Scientist: How does a minibinder cover a patch of leucines while accommodating the charged side chains and loop backbone around it? That is the problem at this site on a GntR family transcriptional regulator from Burkholderiales.

The target sequence is: MSTKNEEISDSIREAVAAHRLLPGTQLREVSLGKLYGVSRTVVRQALQSLAREGLVDLTPGKIASVAKPTPKEARDTFDLRWAIERHSLEKLSQAHSKKDLAALRAHVKQERAARVGNDMEEVRRLGAGFHVLLARLAGNDLLAQTLDQLVGRIALILLLYQHEYDKHTECLQDEHAQLIALIESGSTEEALALLRSHLHTVEVSLGADAPDDEEADPHLSRALRRR

The 85-residue starting binder is: TLADEVFDLIRPYPWLRPPAQDLYRRGALNGDDLFYLAMIALLLANDDDLDEEQRRFYRRRAEDIIERARRRRRRGRGRRRRRRR

Predicted complex (target, then binder):
């Protein structure tokens, strides 16, 4: 049974995940209390929970605000995302049921319907939801829960850093259907390569705005350093 | 009602309130839409720290709600007309 502060944090988390809240937006406790029909104390508890998840910046002496991940935090988030999704994809491509594939295909059908309807908010929500569904079907609830929590941070990162954000979705047309086919055939290496290529394309977009990626060639960087 | 409160909150936004009221009357705005419009109105109303980019973002999100509701209404009108035959 959800508490009142959990209902509020869930609501804000969903708004962040739906790309409805711009990073840096101030989250005034009085306004939120009015919006949700609760006391400022209940709002504060919800904001504290969201801060622990990295969705809210709760700095003493400042009004709470929607988080603004740095470029390094964005890269770290995508590294964690890759670790979870690679593991999930490996497990599911090696062992799956017809029910698993049916659930994934039903999800892609919804993605296509939202795209045909030009409902870009729903396209983004369903696109992110595919990856969480994949992790859940792989059978590790903790990894699925962790990836679900990253969805909000990923949304903030895309809003901050993705070039031509309004023209792009996180997932290219038909990539999710291609992943399902590769899972069904047990083509694990090809499935991982497709997933990695998708994530790399997004990571390159992040680098365009604030590149200082000394990790791109650490041996060359070390060799060229003078002091 | 919740709708009445939302339309009071968006009263300062003449580009938003009339289309939202029309769509609500026609059943094309759901509760989630109304809630988000209220959130947008509160964010826009008393935030001296909002810059032009932030204001543009939230205006665009409110417009997206309206356009999505218009698409739902058009599909619903098509189904109603088919049923009447």
């Amino acid at each position: 049974m959800s508490t009142k502060n959990e209902e509020i944090s869930d609501s804000i988390r969903e708004a962040v995940a739906a790309h409805r809240l711009l990073p840096g937006t101030q989250l005034r406790e009085v306004s939120l209390g009015k919006l949700y029909g609760v006391s400022r104390t209940v709002v504060r508890q919800a904001l504290q929970s969201l801060a622990r998840e990295g969705l809210v910046d709760l700095t003493p002496g400042k009004i709470a605000s929607v988080a603004k991940p740095t470029p390094k935090e964005a890269r770290d988030t995508f590294d964690l995302r890759w670790a979870i999704e690679r593991h999930s994809l490996e497990k599911l491509s090696q062992a799956h049921s017809k029910k698993d594939l049916a659930a994934l295909r039903a999800h892609v059908k919804q993605e296509r319907a939202a795209r045909v309807g030009n409902d870009m908010e729903e396209v983004r929500r369903l696109g992110a939801g595919f990856h969480v569904l994949l992790a859940r079907l792989a059978g590790n609830d903790l990894l699925a829960q962790t990836l679900d929590q990253l969805v909000g941070r990923i949304a903030l990162i895309l809003l901050l850093y993705q070039h031509e954000y309004d023209k792009h979705t996180e997932c290219l047309q038909d990539e999710h259907a291609q992943l399902i086919a590769l899972i069904e055939s047990g083509s694990t290496e090809e499935a991982l390569a497709l997933l990695r290529s998708h994530l790399h394309t997004v990571e390159v977009s992040l680098g365009a705005d604030a590149p200082d990626d000394e990790e791109a060639d650490p041996h060359l960087s070390r060799a060229l350093r003078r002091r | 009602t919740l709708a009445d409160e939302v339309f009071d909150l968006i009263r300062p936004y003449p580009w938003l309130r009339p289309p939202a009221q029309d769509l609500y009357r026609r059943g094309a705005l759901n509760g989630d839409d109304l809630f988000y419009l209220a959130m947008i109105a509160l964010l826009l109303a008393n935030d001296d720290d909002l810059d032009e980019e932030q204001r543009r973002f939230y205006r665009r999100r409110a417009e997206d709600i309206i356009e999505r509701a218009r698409r739902r209404r058009r599909r619903g009108r098509g189904r109603r007309r088919r049923r009447r035959r």

Colleague: The binder's helix 3 lies across target L21 and L35, while its helix 4 meets the loop bearing target R20 and L22. All structures and binding effects here are computed, not measured, and may be mistaken.

Scientist: Take the best design so far as the parent sequence for each trial. What does A38→G do in helix 3?

Colleague: It gives a predicted gain and is kept. Both alanine and glycine only graze target L35. Elsewhere, binder L2, F35 and M39 pick up contacts with target L35, S11 and L32 respectively, while contacts with target Q26 and G117 go. Removing the methyl may let the helix settle differently.

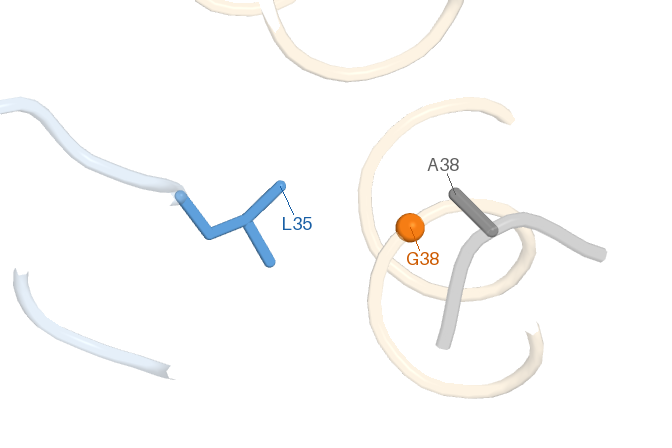
A38→G beside target L35, with the old side chain gray, the new one orange and target residues blue. Only one of the repeated predictions is pictured each time, with dashes for its possible hydrogen bonds; the discussion ignores those that don't recur across predictions.

Scientist: What about Y58→F in helix 4?

Colleague: Predicted binding is sharply reduced, and the variant cannot be placed reliably on the target. The tyrosine rests against target L21 and L22 and hydrogen-bonds to the L22 backbone and T25. Phenylalanine keeps the ring but lacks the hydroxyl, suggesting that those bonds anchor the binder.

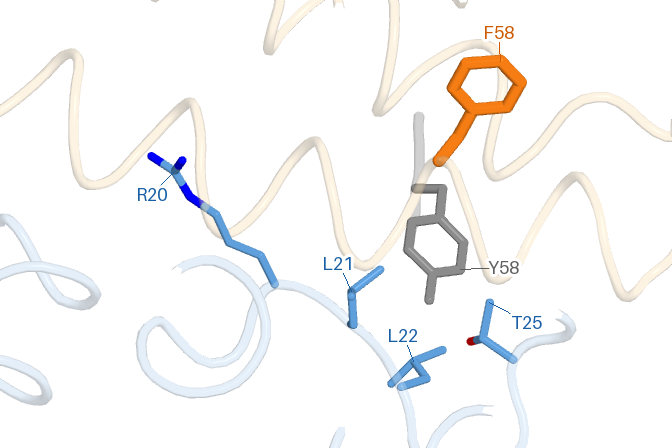
Y58→F laid onto the parent's pose, with target R20, L21, L22 and T25.

Scientist: And E5→R + E63→R?

Colleague: The pair comes out ahead in the prediction and joins the parent sequence. In helix 1, E5 lies against target L35, whereas R5 hydrogen-bonds to the backbone of target K34 and L35. Arginine can donate to carbonyls, as glutamate normally cannot. Position 63, in helix 4, makes no lasting contact either way, but the mutations are not tested apart, so neither earns sole credit.

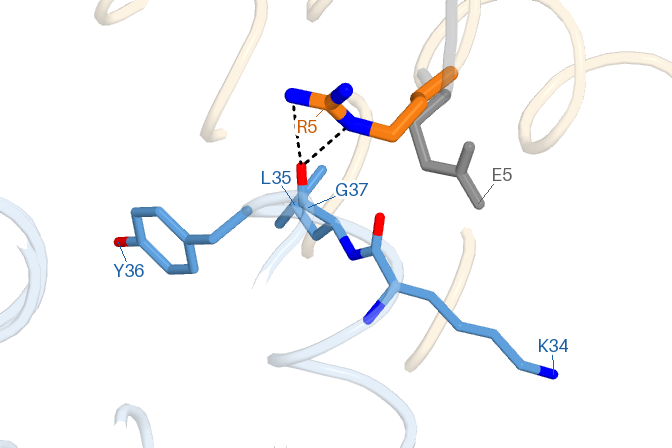
E5→R with target K34, L35, Y36 and G37.

Scientist: How does F57→E fare in helix 4?

Colleague: Computed binding goes down. The phenyl ring leans on target L22, which glutamate hardly reaches. Binder R61 moves against that leucine, but apparently does not make up for replacing a nonpolar ring with a charge.

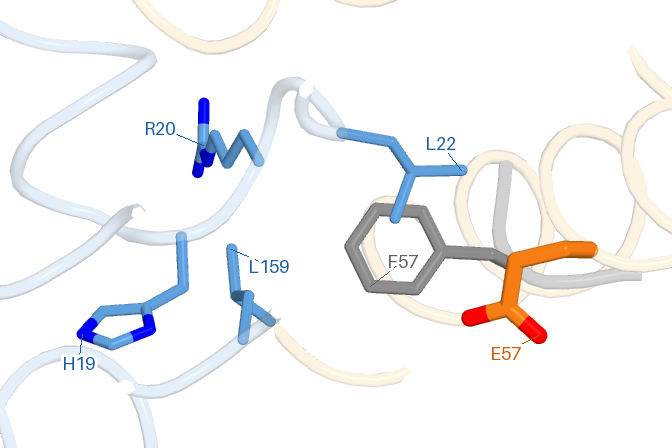
F57→E with target H19, R20, L22 and L159.

Scientist: Further along that helix, what about R71→S?

Colleague: Predicted binding is unchanged. The arginine's hydrogen bond to the backbone of target N118 disappears, and serine forms no stable replacement, so that bond seems to contribute little.

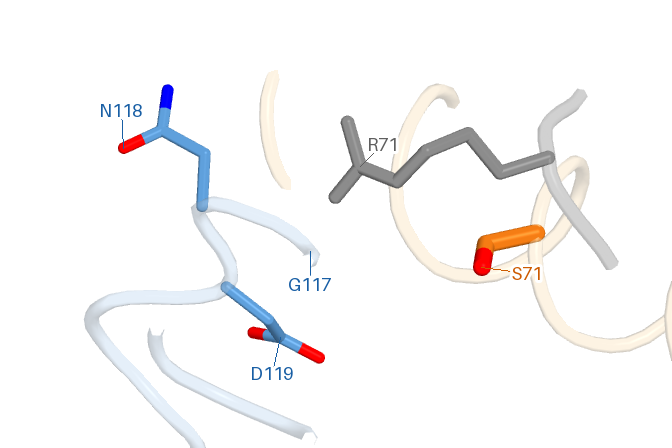
R71→S near target G117, N118 and D119.

Scientist: And reversing the charge with R71→E?

Colleague: It comes out about level in the prediction. Glutamate also loses the bond to target N118 and stays clear of the surface. This position appears indifferent to charge, and the parent sequence keeps R71.

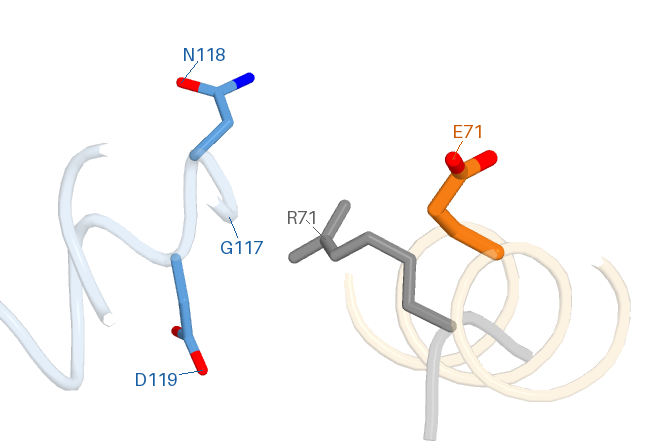
R71→E near target G117, N118 and D119.

Scientist: What happens with F57→M + R68→A?

Colleague: There is a large predicted loss. Methionine only brushes target L22, and binder Q54 loses its contact there. Alanine removes helix 4's salt bridges from R68 to target D119 and E121, though it also removes a positive charge near target R20. Either mutation, or both, could be responsible.

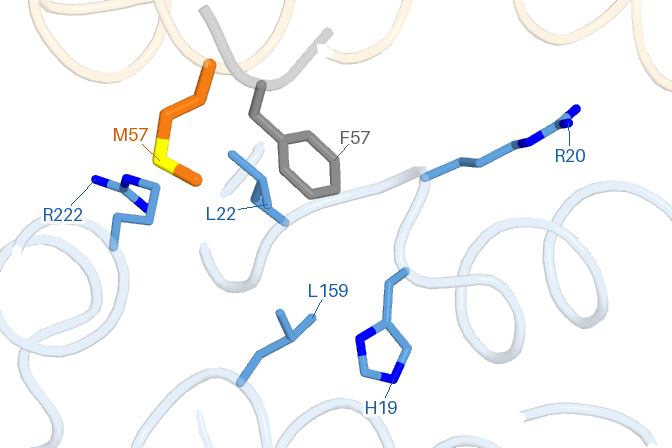
F57→M with target H19, R20, L22, L159 and R222.

Scientist: Back in helix 3, what does the binder's F35→L do?

Colleague: It is predicted to boost binding, and it is carried forward. Leucine touches target L35 and Y36, just as phenylalanine does, while contact with target L32 passes from binder M39 to L42. A smaller hydrophobic side chain may fit more comfortably, though the contacts alone do not explain the gain.

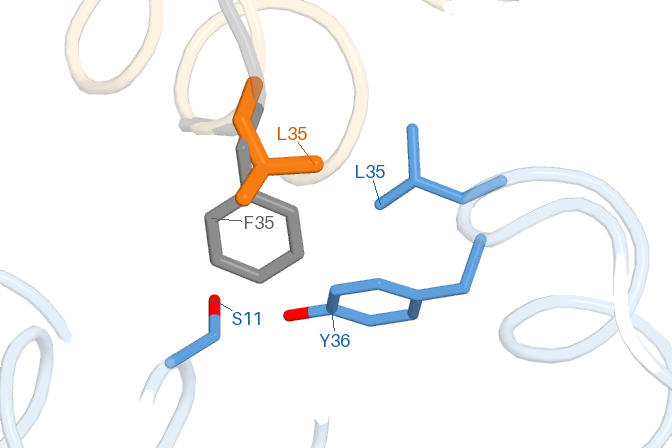
Binder F35→L with target S11, L35 and Y36.

Scientist: What about E53→M + F57→L?

Colleague: That pair falls far behind in the prediction. E53 has no regular partner, and methionine merely skims the target's C-terminal tail. L57 still meets target L22, but binder D32 loses its backbone hydrogen bond with target R20, and binder L42 leaves target L32. Simply touching the leucine may not replace a ring, although M53 could also be at fault.

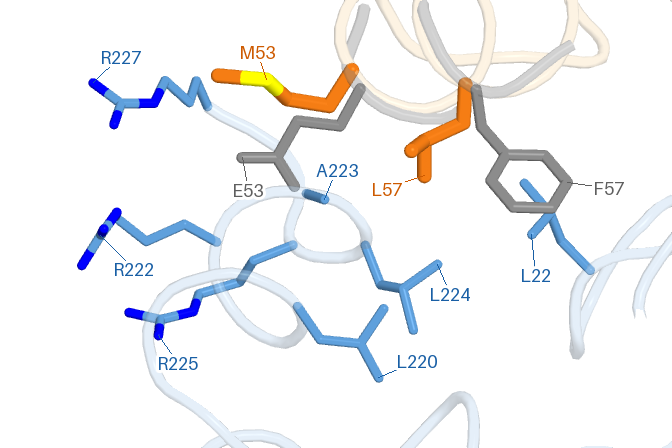
E53→M + F57→L with target L22 and tail residues including A223, R225 and R227.

Scientist: And E53→A alone?

Colleague: Computed binding holds steady. Neither side chain engages the target consistently, so the charge looks dispensable. That points some suspicion toward L57 in the previous trial, without clearing methionine.

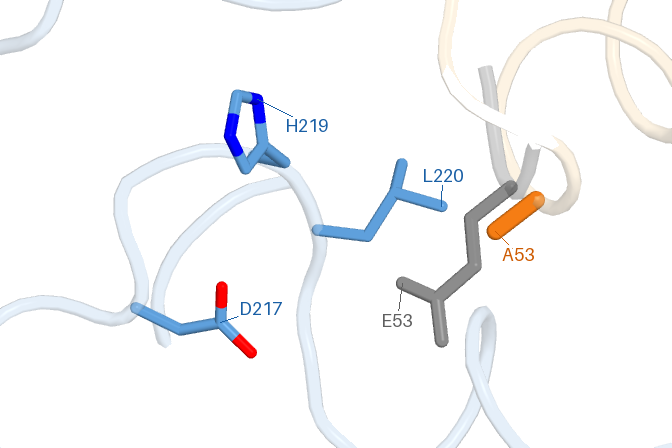
E53→A near target D217, H219 and L220.

Scientist: How about N46→E, in the loop after helix 3?

Colleague: The prediction shows no real change. Asparagine grazes target R28, while glutamate lies against it and hydrogen-bonds to target S31. Binder D47 also reaches target Q26. However, binder D32 loses its bond with target R20 and binder M39 leaves target L35, so the changes may cancel.

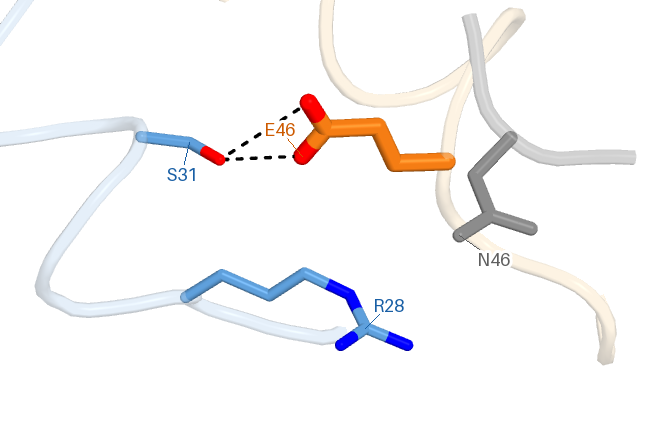
N46→E with target R28 and S31.

Scientist: What comes of L43→I + E53→A?

Colleague: Predicted binding stays about the same. Isoleucine preserves helix 3's contact with target T25, and alanine just brushes the tail. Binder N46 gains a hydrogen bond to target R28, while binder D32 and D33 lose their links to target R20. Either branched shape seems acceptable at 43.

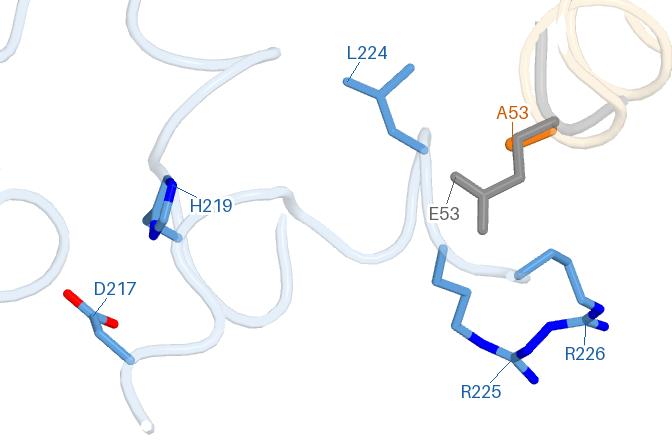
The E53→A mutation of this pair, with target D217, H219, L224, R225 and R226.

Scientist: And D32→N + D47→Q?

Colleague: They bring neither a predicted gain nor a loss. In helix 3, D32 sits near the like-charged target E14, and asparagine hydrogen-bonds to that glutamate in place of the backbone bond with target R20. Loop position 47 stays unengaged. Relieving the repulsion looks sensible, but brings no net benefit here.

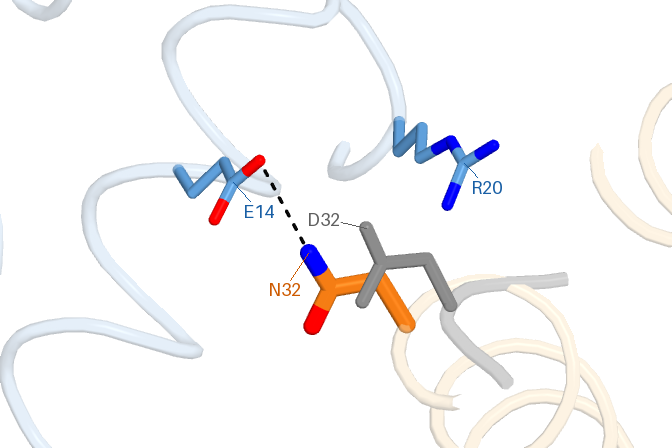
D32→N with target E14 and R20.

Scientist: What if the pairing is D32→N + E53→A?

Colleague: Again, computed binding is essentially unchanged. This time N32 only grazes target E14 and R20, and A53 skims the tail. The asparagine's hydrogen bond evidently does not persist across variants, and neither pair is kept.

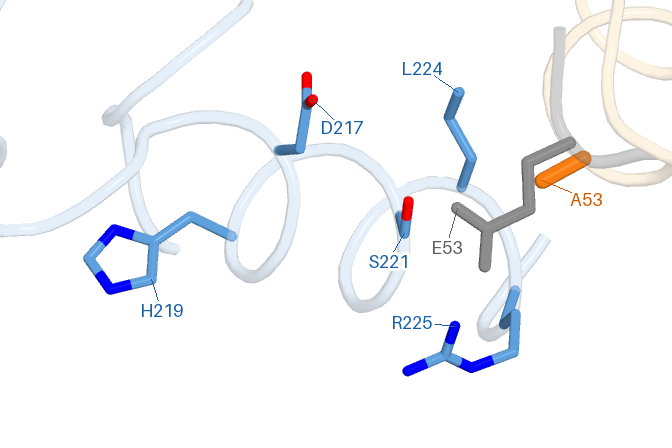
The E53→A mutation of this pair, with target D217, H219, S221, L224 and R225.

Scientist: What about the binder's Y36→D + M39→Y, both in helix 3?

Colleague: Together they are predicted to diminish binding greatly. Aspartate forms a salt bridge with target R20 but gives up the tyrosine's hydrogen bond to that residue's backbone. Y39 touches target I12, L32, L35 and Y36, hydrogen-bonding to that tyrosine, yet loses methionine's contact with target L21. Binder D32 and D33 also let go of target R20. The lost backbone bond or the added bulk might be costly, but this trial cannot separate them.

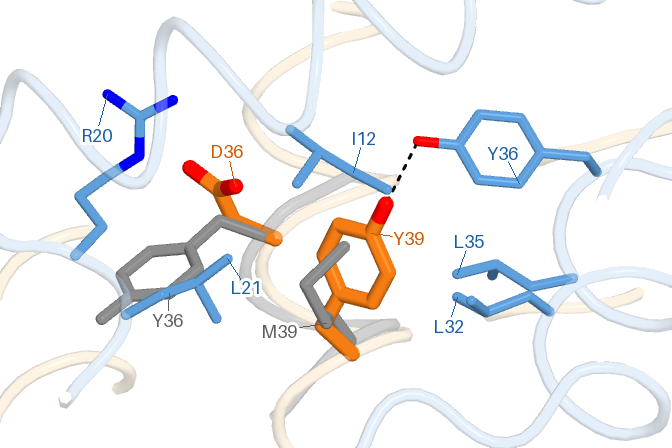
Binder Y36→D + M39→Y with target I12, R20, L21, L32, L35 and Y36.

Scientist: How does Y58→F fare in the current parent sequence?

Colleague: Computed binding drops steeply, again with no trustworthy placement. The mutations kept since the earlier attempt apparently cannot replace the hydroxyl's bonds to target T25 and the L22 backbone.

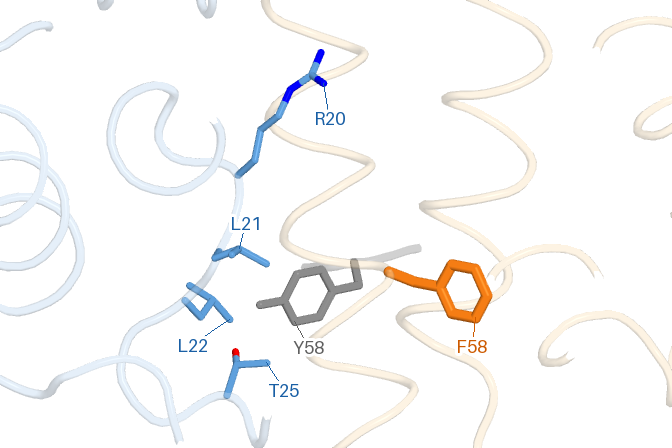
Y58→F laid onto the current parent's pose, with target R20, L21, L22 and T25.

Scientist: Which design is best overall?

Colleague: The one carrying E5→R + F35→L + A38→G + E63→R. It comes out far ahead of the start in the prediction, with a confidently modelled interface.

Its sequence is: TLADRVFDLIRPYPWLRPPAQDLYRRGALNGDDLLYLGMIALLLANDDDLDEEQRRFYRRRARDIIERARRRRRRGRGRRRRRRR

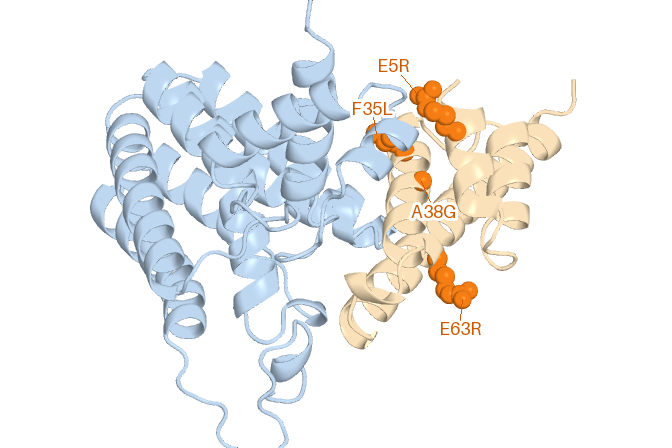
The final complex, with the target pale blue, the binder pale orange and side chains that differ from the start as orange spheres.

Scientist: So what does this target want from a binder?

Colleague: The predictions most clearly favor tyrosine at binder position 58, with a ring for target L21 and L22 and a hydroxyl for the loop's hydrogen bonds. Beside it, phenylalanine at 57 is preferred, since every variant replacing it falls behind, though only glutamate is tried alone. Along helix 3, they favor leucine at 35 and glycine at 38, with M39 and L42 covering the target's leucines and leucine or isoleucine at 43.

On less direct evidence from paired mutations, they favor binder Y36 bonding to the target R20 backbone, binder R68 pairing with target D119 and E121, and arginines at 5 and 63, of which only R5 reaches the target. Binder positions 32, 46, 47 and 71 tolerate the substitutions tried, as does 53 with alanine. Avoid removing the hydroxyl at 58, putting an acid at 57, or trading established packing and backbone bonds for new contacts that merely look attractive.